Scientist: The target is phosphoserine phosphatase 1 from Vibrio: MKAERFTIIAIRHGETEWNRIGKAQNQLDSPLTMKGKRQMHNVGRYLATQKSLTLNTIYTSQLGRAISSAKTIARYLKVPVISQMELSEFDSEQQRRTMAIQWIQRVSRHHNNENPILLLGHGDWIKTLASLGTPKQIIETPNNGEILRIDIEV

The starting binder is a nanobody: EVQLVESGGGLVQAGGSLRLSCAASGRTDGTFGMGWFRQAPGKERTFVARIQLYDDSTYYADSVKGRFTISRDNAKNTVYLQMNSLKPEDTAIYYCAAGGGGRSESGYDYWGQGTQVTVSS

Predicted structure:
């Protein structure tokens, strides 16, 4: 049986007003700060220069801060943004693991294993995804605007 | 393919300073960060510091915060590690790495051959 290997480029959304003041957002939302907007522009510009990366789609959550961040990057890459429920901010580690596994299964049916998958998501969700990687990555929650590459075998 | 060449290692007394350099050459597509890892005798290689190539944000292992500074010179394609207030515990082979980022070895695709740093008491 052939193992399928996926490279995921995961980006935490830009800084929001509630991130700046240390207020938890969970299922609520606040707008990106000017720093958050700059973070997303810097990411988008940089990814656009990476000519060996074939980035066809940005997957993101249904929360406004994630969608806003993904749309900013999409302008540089000229690719569609697809919102998916599995990528939302969930309260528990076990929920995040379950949703991450379901999401991997969903995108693997529709994605070429040779091209990386671009994900714009939430800090704890990305931390959970990294722990599912091959090899496993034990990390702290990524900062706003941080990019991580995570390799996953399914 | 990225090639990484470290330099600047050596022998130094405790309390001293060294500056490591990592010259990068070749194609850098798909690289989001560069950093330093170190391996002490008989131990696993561990994260030291990282700089993100898209915004120059920096990250450090707790054991080196306040003493080490990572920086880069984009014009020369070179990353630096300024190491101050060196301790015998900093004795290790220091490796430059480049790749997808993070604080885990698995996030880095390209590695230099390493440069020895020895801190004597």
């Amino acid at each position: 049986m052939k193992a399928e290997r996926f490279t995921i480029i995961a980006i935490r959304h830009g800084e929001t007003e509630w991130n700046r003041i240390g207020k938890a957002q969970n299922q609520l939302d606040s707008p990106l700060t000017m720093k958050g907007k700059r973070q997303m522009h810097n990411v988008g510009r940089y990814l656009a220069t990476q000519k060996s990366l074939t980035l066809n789609t940005i997957y993101t959550s249904q929360l406004g801060r994630a969608i806003s961040s993904a749309k900013t990057i999409a302008r540089y890459l000229k690719v569609p943004v697809i919102s998916q429920m599995e990528l939302s901010e969930f309260d528990s580690e076990q929920q995040r693991r379950t949703m991450a596994i379901q999401w991997i299964q969903r995108v693997s049916r529709h994605h070429n294993n040779e091209n990386p998958i671009l994900l714009l998501g939430h800090g704890d969700w990305i931390k959970t995804l990294a722990s599912l990687g091959t090899p496993k990555q034990i990390i702290e929650t990524p900062n706003n605007g941080e990019i991580l590459r995570i390799d996953i075998e399914v | 393919e990225v090639q990484l060449v470290e330099s600047g290692g050596g022998l130094v007394q405790a309390g001293g300073s060294l500056r490591l350099s990592c010259a990068a050459s070749g194609r850098t597509d798909g690289t989001f960060g560069m950093g330093w890892f170190r391996q002490a005798p008989g131990k696993e290689r561990t994260f030291v510091a990282r700089i993100q190539l898209y915004d120059d944000s920096t990250y450090y292992a707790d054991s080196v915060k306040g003493r080490f500074t990572i920086s880069r010179d984009n014009a020369k394609n070179t990353v630096y590690l300024q190491m101050n207030s060196l301790k015998p515990e900093d004795t290790a082979i220091y490796y430059c790495a480049a790749g997808g980022g993070g604080r885990s070895e698995s996030g880095y695709d390209y590695w230099g051959q390493g440069t020895q740093v020895t801190v004597s008491s």

Where do they meet?

Colleague: All structures and binding effects here are computed, not measured, and numbering is sequential along each chain. The target offers a helix bearing Val43 and Tyr46, a strand spanning Gly145 to Arg149, and flanking loops. Binder Phe32 and Tyr54 rest against helix and strand, while binder Arg50, Arg103 and Asp109 form salt bridges with target Glu146, Glu140 and Arg149, respectively.

Scientist: Suppose the binder takes Arg27→Tyr + Arg50→Phe + Gly100→Lys. Is that an upgrade?

Colleague: No, a large predicted downgrade, with no reliable bound arrangement. In CDR2, Phe50 cannot replace the salt bridge to target Glu146. Arg27 in CDR1 has no lasting contact to lose, and Gly100 in CDR3 only grazes the target strand. No single mutation can be blamed.

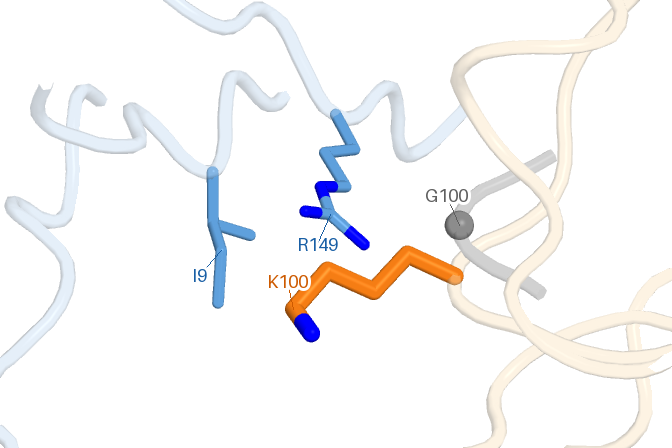
Gly100→Lys is shown with the old residue gray, the new orange, and target Ile9 and Arg149 blue. The close-ups each come from a single predicted structure, whose polar contacts are dashed; the discussion ignores those that don't recur across predictions.

Scientist: Is the interaction likely to be reinforced by Tyr54→Arg + Arg103→His + Ser106→Ile?

Colleague: No, it is predicted to be badly undermined. In CDR2, Arg54 still touches the target helix but loses tyrosine's contacts with Glu146 and Ile147. In CDR3, His103 trades a salt bridge for packing and hydrogen bonds along target Ile138 to Glu140, and Ile106 stays against target Pro135. The new contacts apparently cannot cover the losses.

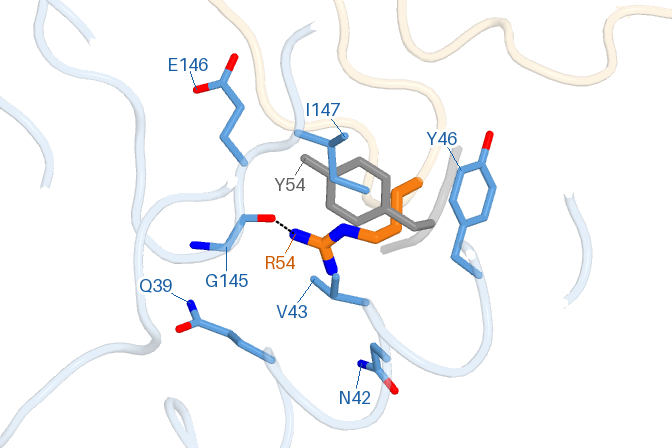
Tyr54→Arg is shown with target Val43, Tyr46, Gly145 and Ile147.

Scientist: Can Gly100→Asp be regarded as beneficial for engagement?

Colleague: No, it is modelled as detrimental. Where glycine hardly touches, aspartate gains a salt bridge and a backbone hydrogen bond with target Arg149. However, binder Arg50 loses its bridge to target Glu146, so the local gain may cost more elsewhere.

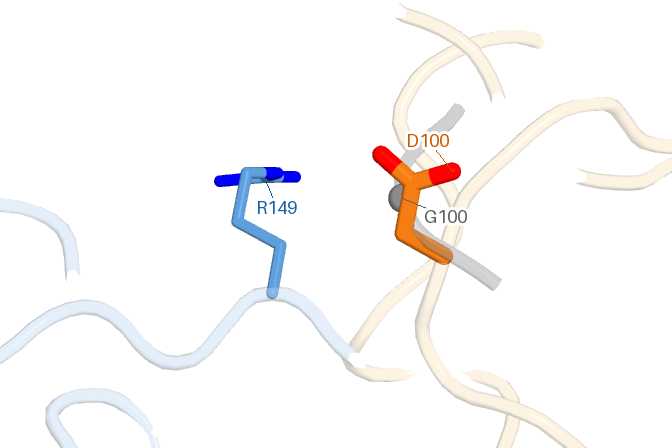
Gly100→Asp is shown with target Arg149.

Scientist: Would Arg103→Ser be an upgrade?

Colleague: Yes, a predicted upgrade, and this design becomes the incumbent on which further steps build. The salt bridge to target Glu140 disappears and serine finds no lasting partner, so its own contacts don't explain the gain. Perhaps a smaller residue lets CDR3 settle: binder Gly100 now shares a backbone hydrogen bond with target Arg149.

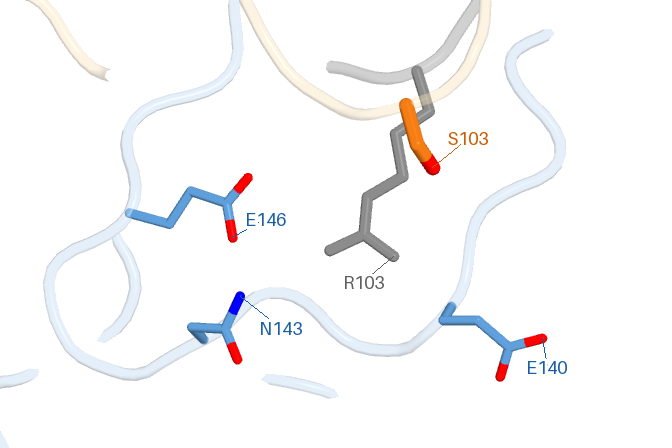
Arg103→Ser is shown with target Glu140, Asn143 and Glu146.

Scientist: Is Asp29→Met likely to reinforce the interaction?

Colleague: No, predicted binding is left about as is, and the incumbent stays. In CDR1, Asp29 hydrogen-bonds to the target loop at Lys51 and Ser52, whereas methionine merely rests on that serine. New contacts elsewhere, including a salt bridge from binder Arg50 to target Glu140, may compensate.

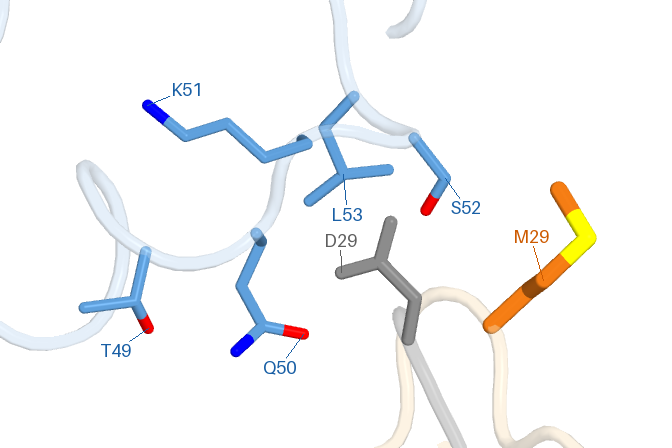
Asp29→Met is shown with target Gln50, Lys51 and Ser52.

Scientist: Is Gly100→Arg + Ser104→Thr + Asp109→Glu beneficial?

Colleague: No, it is computed to be strongly detrimental. Arg100 forms a salt bridge with target Asp151 but brings positive charge beside target Arg149, which may repel it. Glu109 preserves the bridge to that arginine, while Thr104 loses serine's packing on target Gln137, and binder Ser106 leaves target Pro135.

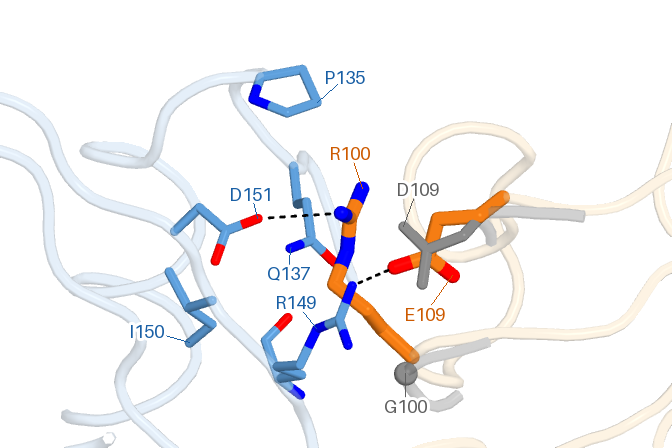
Gly100→Arg + Asp109→Glu is shown with target Arg149 and Asp151.

Scientist: Suppose someone swaps in Tyr54→Phe. An upgrade?

Colleague: No, a steep predicted downgrade, leaving no trustworthy placement. Tyrosine packs against target Val43, Tyr46, Glu146 and Ile147, and hydrogen-bonds to the Ile147 backbone. Phenylalanine lacks only the hydroxyl, which suggests that this group anchors the ring to the strand.

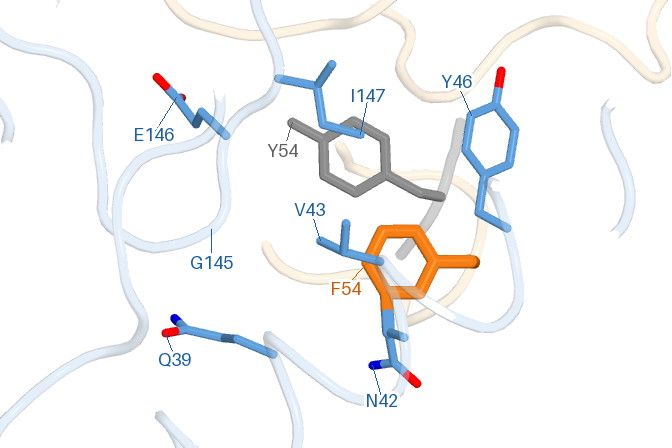
Tyr54→Phe is shown with target Val43, Tyr46, Glu146 and Ile147.

Scientist: Would Gly100→Tyr reinforce the interaction?

Colleague: No, it is expected to undermine it severely. Tyrosine lies against target Arg149, but glycine's backbone hydrogen bond to that residue goes, as does binder Ser106's contact with target Pro135. The bulky ring may hold the backbones apart.

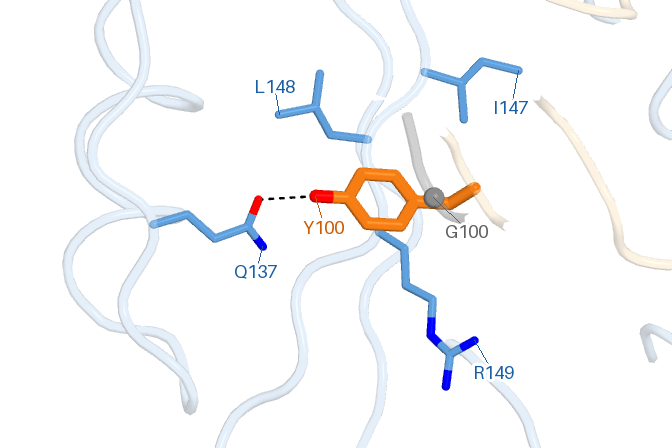
Gly100→Tyr is shown with target Gln137, Leu148 and Arg149.

Scientist: Does engagement benefit from Phe32→Trp + Ser104→Gln + Gly107→Leu?

Colleague: No, predicted engagement suffers greatly. In CDR1, Trp32 keeps phenylalanine's hydrophobic contacts and adds a hydrogen bond to the target Ile147 backbone. Residue 104 shifts from target Gln137 to Ile138 and Ile139, while Leu107 settles against Gln137. Binder Gly100 loses its backbone bond and Ser106 its packing, so the added bulk may unseat CDR3.

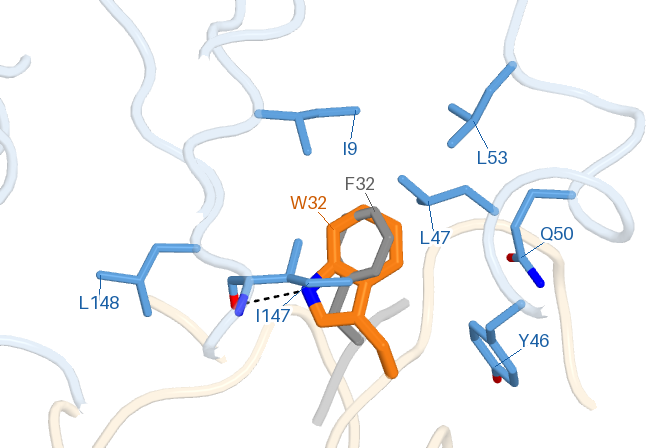
Phe32→Trp is shown with target Ile9, Tyr46, Leu47, Leu53 and Ile147.

Scientist: Would Gly101→Arg be an upgrade?

Colleague: No, a major downgrade in predicted binding. This CDR3 glycine only brushes target Gln137 and Leu148, whereas arginine packs against Leu148 and pairs with target Glu146. Those gains don't explain the result; possibly the loop needs glycine's backbone freedom.

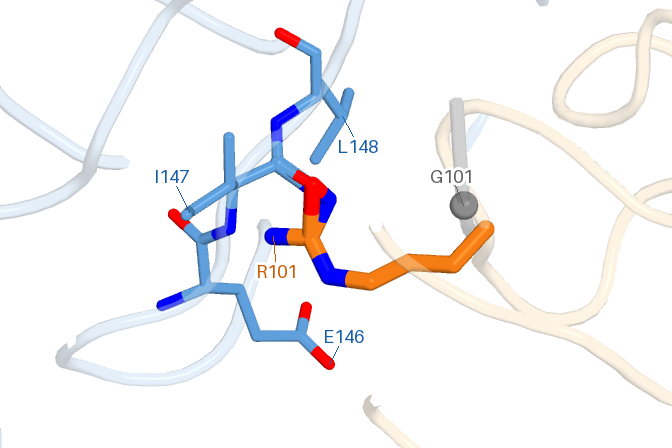
Gly101→Arg is shown with target Glu146, Ile147 and Leu148.

Scientist: Is the interaction reinforced by Leu53→Ala + Ser104→Tyr + Ser106→Leu?

Colleague: No, the modelled interaction is much weaker. The positions keep their respective target partners, Tyr46, Gln137 and Pro135, so the contacts offer no clear cause.

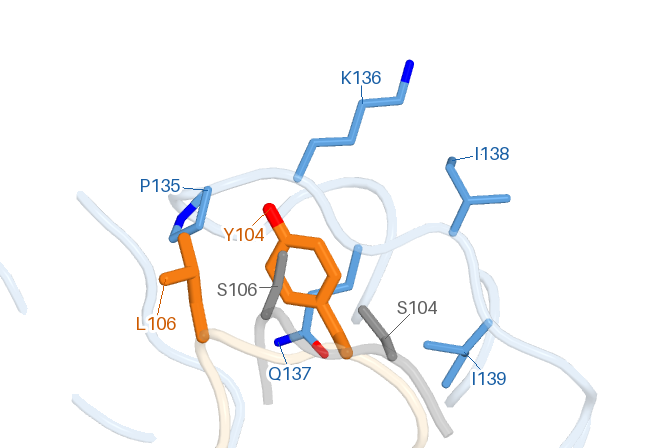
Ser104→Tyr + Ser106→Leu is shown with target Pro135, Lys136 and Gln137.

Scientist: Can Asp29→Tyr + Gly99→Met + Gly102→Pro be considered beneficial?

Colleague: No, it is predicted to be highly detrimental, and the binder's position becomes uncertain. The step replaces an aspartate bonded to target Lys51 and Ser52, plus CDR3 glycines with little or no target contact. Methionine and proline could distort that loop, but their effects aren't isolated.

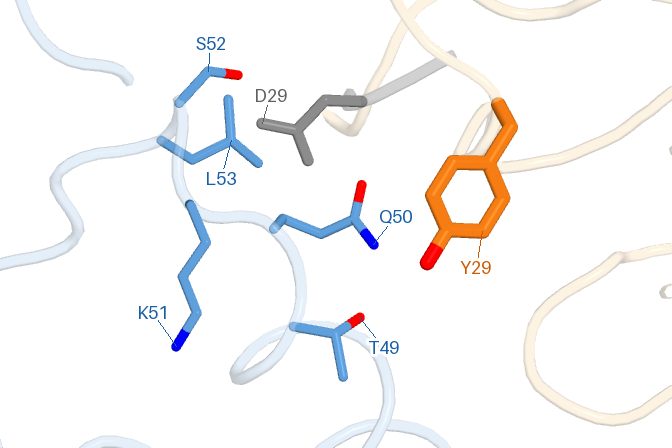
Asp29→Tyr is overlaid on the incumbent's pose, with target Gln50, Lys51 and Ser52.

Scientist: Suppose the binder takes Asp29→Thr + Leu53→Pro + Ser106→Asn. Is that an upgrade?

Colleague: Yes, a predicted upgrade, and all three join Ser103 in the incumbent. Thr29 touches target Ser52 without aspartate's hydrogen bonds. Pro53 keeps the contact with target Tyr46 and may stiffen CDR2. Asn106 stays on target Pro135 and adds a hydrogen bond to the Lys136 backbone, a natural partner for an amide. Binder Ser103 also bonds to the target Glu140 backbone. The credit belongs to the combination.

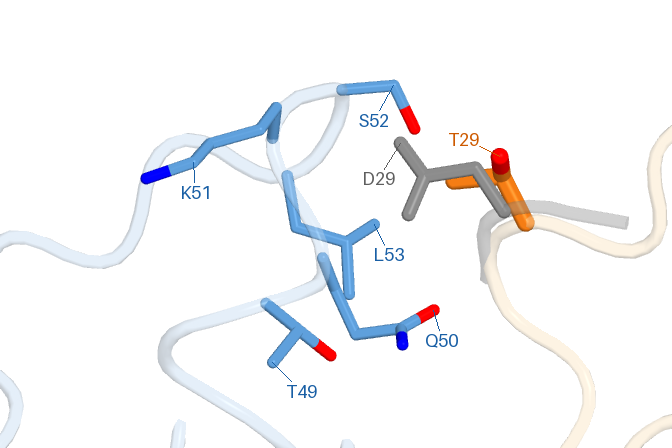
Asp29→Thr is shown with target Gln50, Lys51 and Ser52.

Scientist: Is Ser103→Leu likely to reinforce the interaction?

Colleague: No, it is expected to undermine it greatly, and no dependable complex emerges. Serine hydrogen-bonds to the target Glu140 backbone, and a larger, nonpolar side chain probably fits that polar spot poorly.

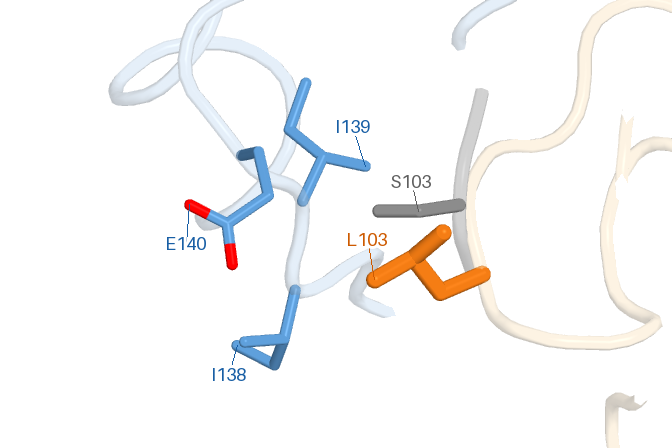
Ser103→Leu is shown with target Ile138, Ile139 and Glu140.

Scientist: Is Phe32→Tyr + Gly102→Ser + Ser103→Val beneficial?

Colleague: No, it is computed to be very detrimental, with no convincing docking. Tyr32 would bring a hydroxyl among target Ile9, Leu47 and Ile147. Ser102 replaces a flexible glycine skimming target Glu146 and Leu148, and Val103 removes the hydroxyl near target Glu140. Any of these could contribute.

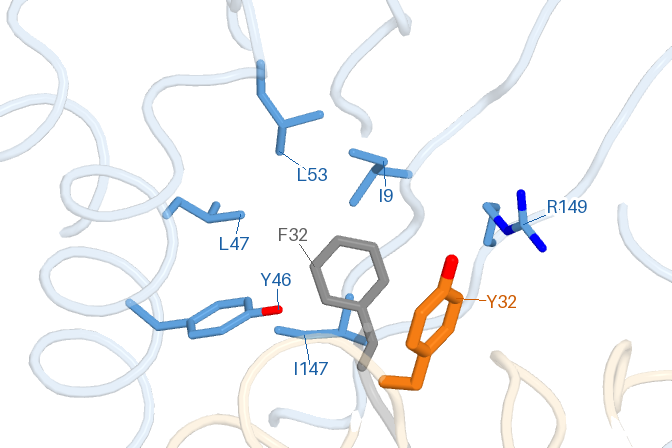
Phe32→Tyr is shown with target Ile9, Tyr46, Leu47 and Ile147.

Scientist: Would Pro53→Leu + Gly100→Ala + Gly101→Ser be an upgrade?

Colleague: No, a predicted downgrade. Binder Leu53 still meets target Tyr46, and Ser101 remains peripheral. Ala100 touches target Arg149 without glycine's backbone bond, and binder Ser103 loses its bond to target Glu140. Even a methyl may be too much at position 100, though this step doesn't isolate it.

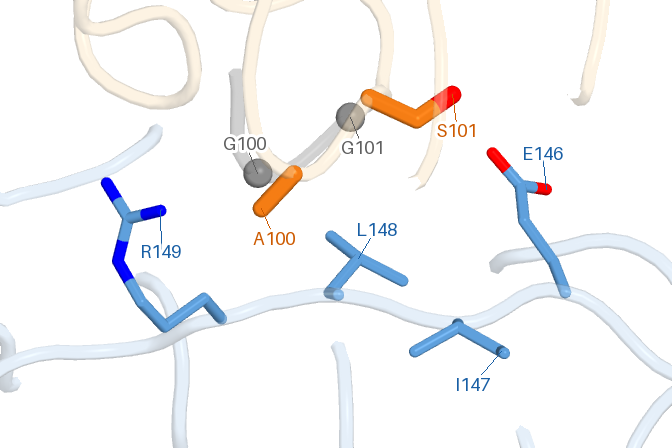
Gly100→Ala + Gly101→Ser is shown with target Glu146 through Arg149.

Scientist: Does Tyr54→Phe + Gly101→Thr + Asn106→Met reinforce the interaction?

Colleague: No, the predicted interaction is severely undermined, without a credible binding geometry. The step replaces residues bonded to the backbones of target Ile147 and Lys136, and restricts a glycine near the target strand. Since Tyr54→Phe is damaging alone, it plausibly contributes here.

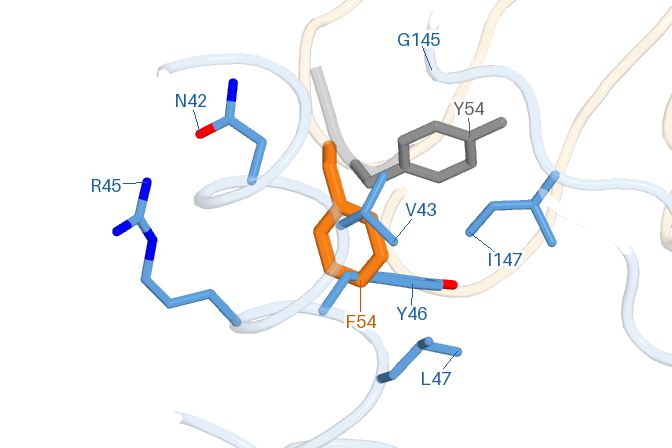
Tyr54→Phe is overlaid on the incumbent's pose, with target Val43, Tyr46 and Ile147.

Scientist: Can Gln52→Ala be regarded as beneficial?

Colleague: No, it is modelled as strongly detrimental, and the binder cannot be placed reliably. This CDR2 glutamine only grazes target Gly145 and Glu146, too little to explain the loss. It may instead support the loop that presents binder Tyr54.

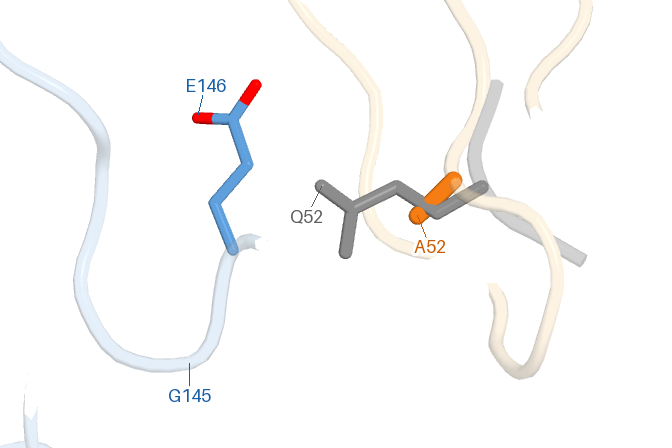
Gln52→Ala is shown with target Gly145 and Glu146.

Scientist: Which design is best overall?

Colleague: The incumbent carrying Asp29→Thr + Leu53→Pro + Arg103→Ser + Ser106→Asn. Its interface is confidently modelled, and its predicted binding is far better than the starting design's: EVQLVESGGGLVQAGGSLRLSCAASGRTTGTFGMGWFRQAPGKERTFVARIQPYDDSTYYADSVKGRFTISRDNAKNTVYLQMNSLKPEDTAIYYCAAGGGGSSENGYDYWGQGTQVTVSS

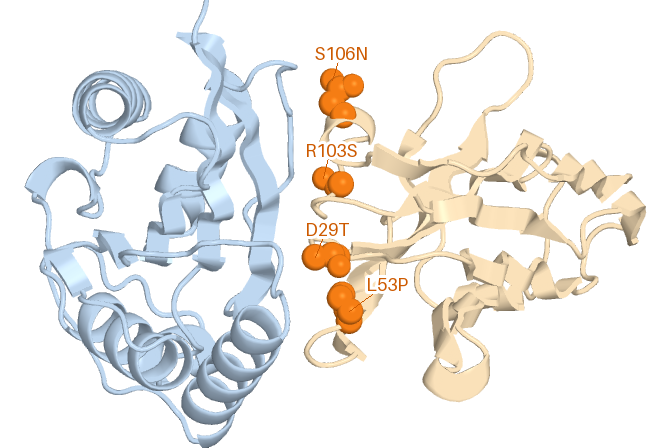
The final complex shows the target pale blue, the binder pale orange, and side chains changed from the start as orange spheres.

Scientist: So what does this target want from a binder?

Colleague: The predictions favor an aromatic core: binder Phe32 among target Ile9, Tyr46, Leu47 and Ile147, and binder Tyr54, hydroxyl intact, bonded to the strand backbone. Around it, the best design keeps Arg50 and Asp109 opposite target Glu146 and Arg149, along with Gln52 in CDR2.

In CDR3, they favor glycine at 100 and 101, and compact polar residues facing the target loop: serine at 103 and 104, and asparagine at 106, which is favored together with binder Thr29 and Pro53. They argue against any side chain at 100, a large or greasy one at 103, and added CDR3 bulk generally. Even a new salt bridge can accompany weaker predicted binding when it costs a glycine.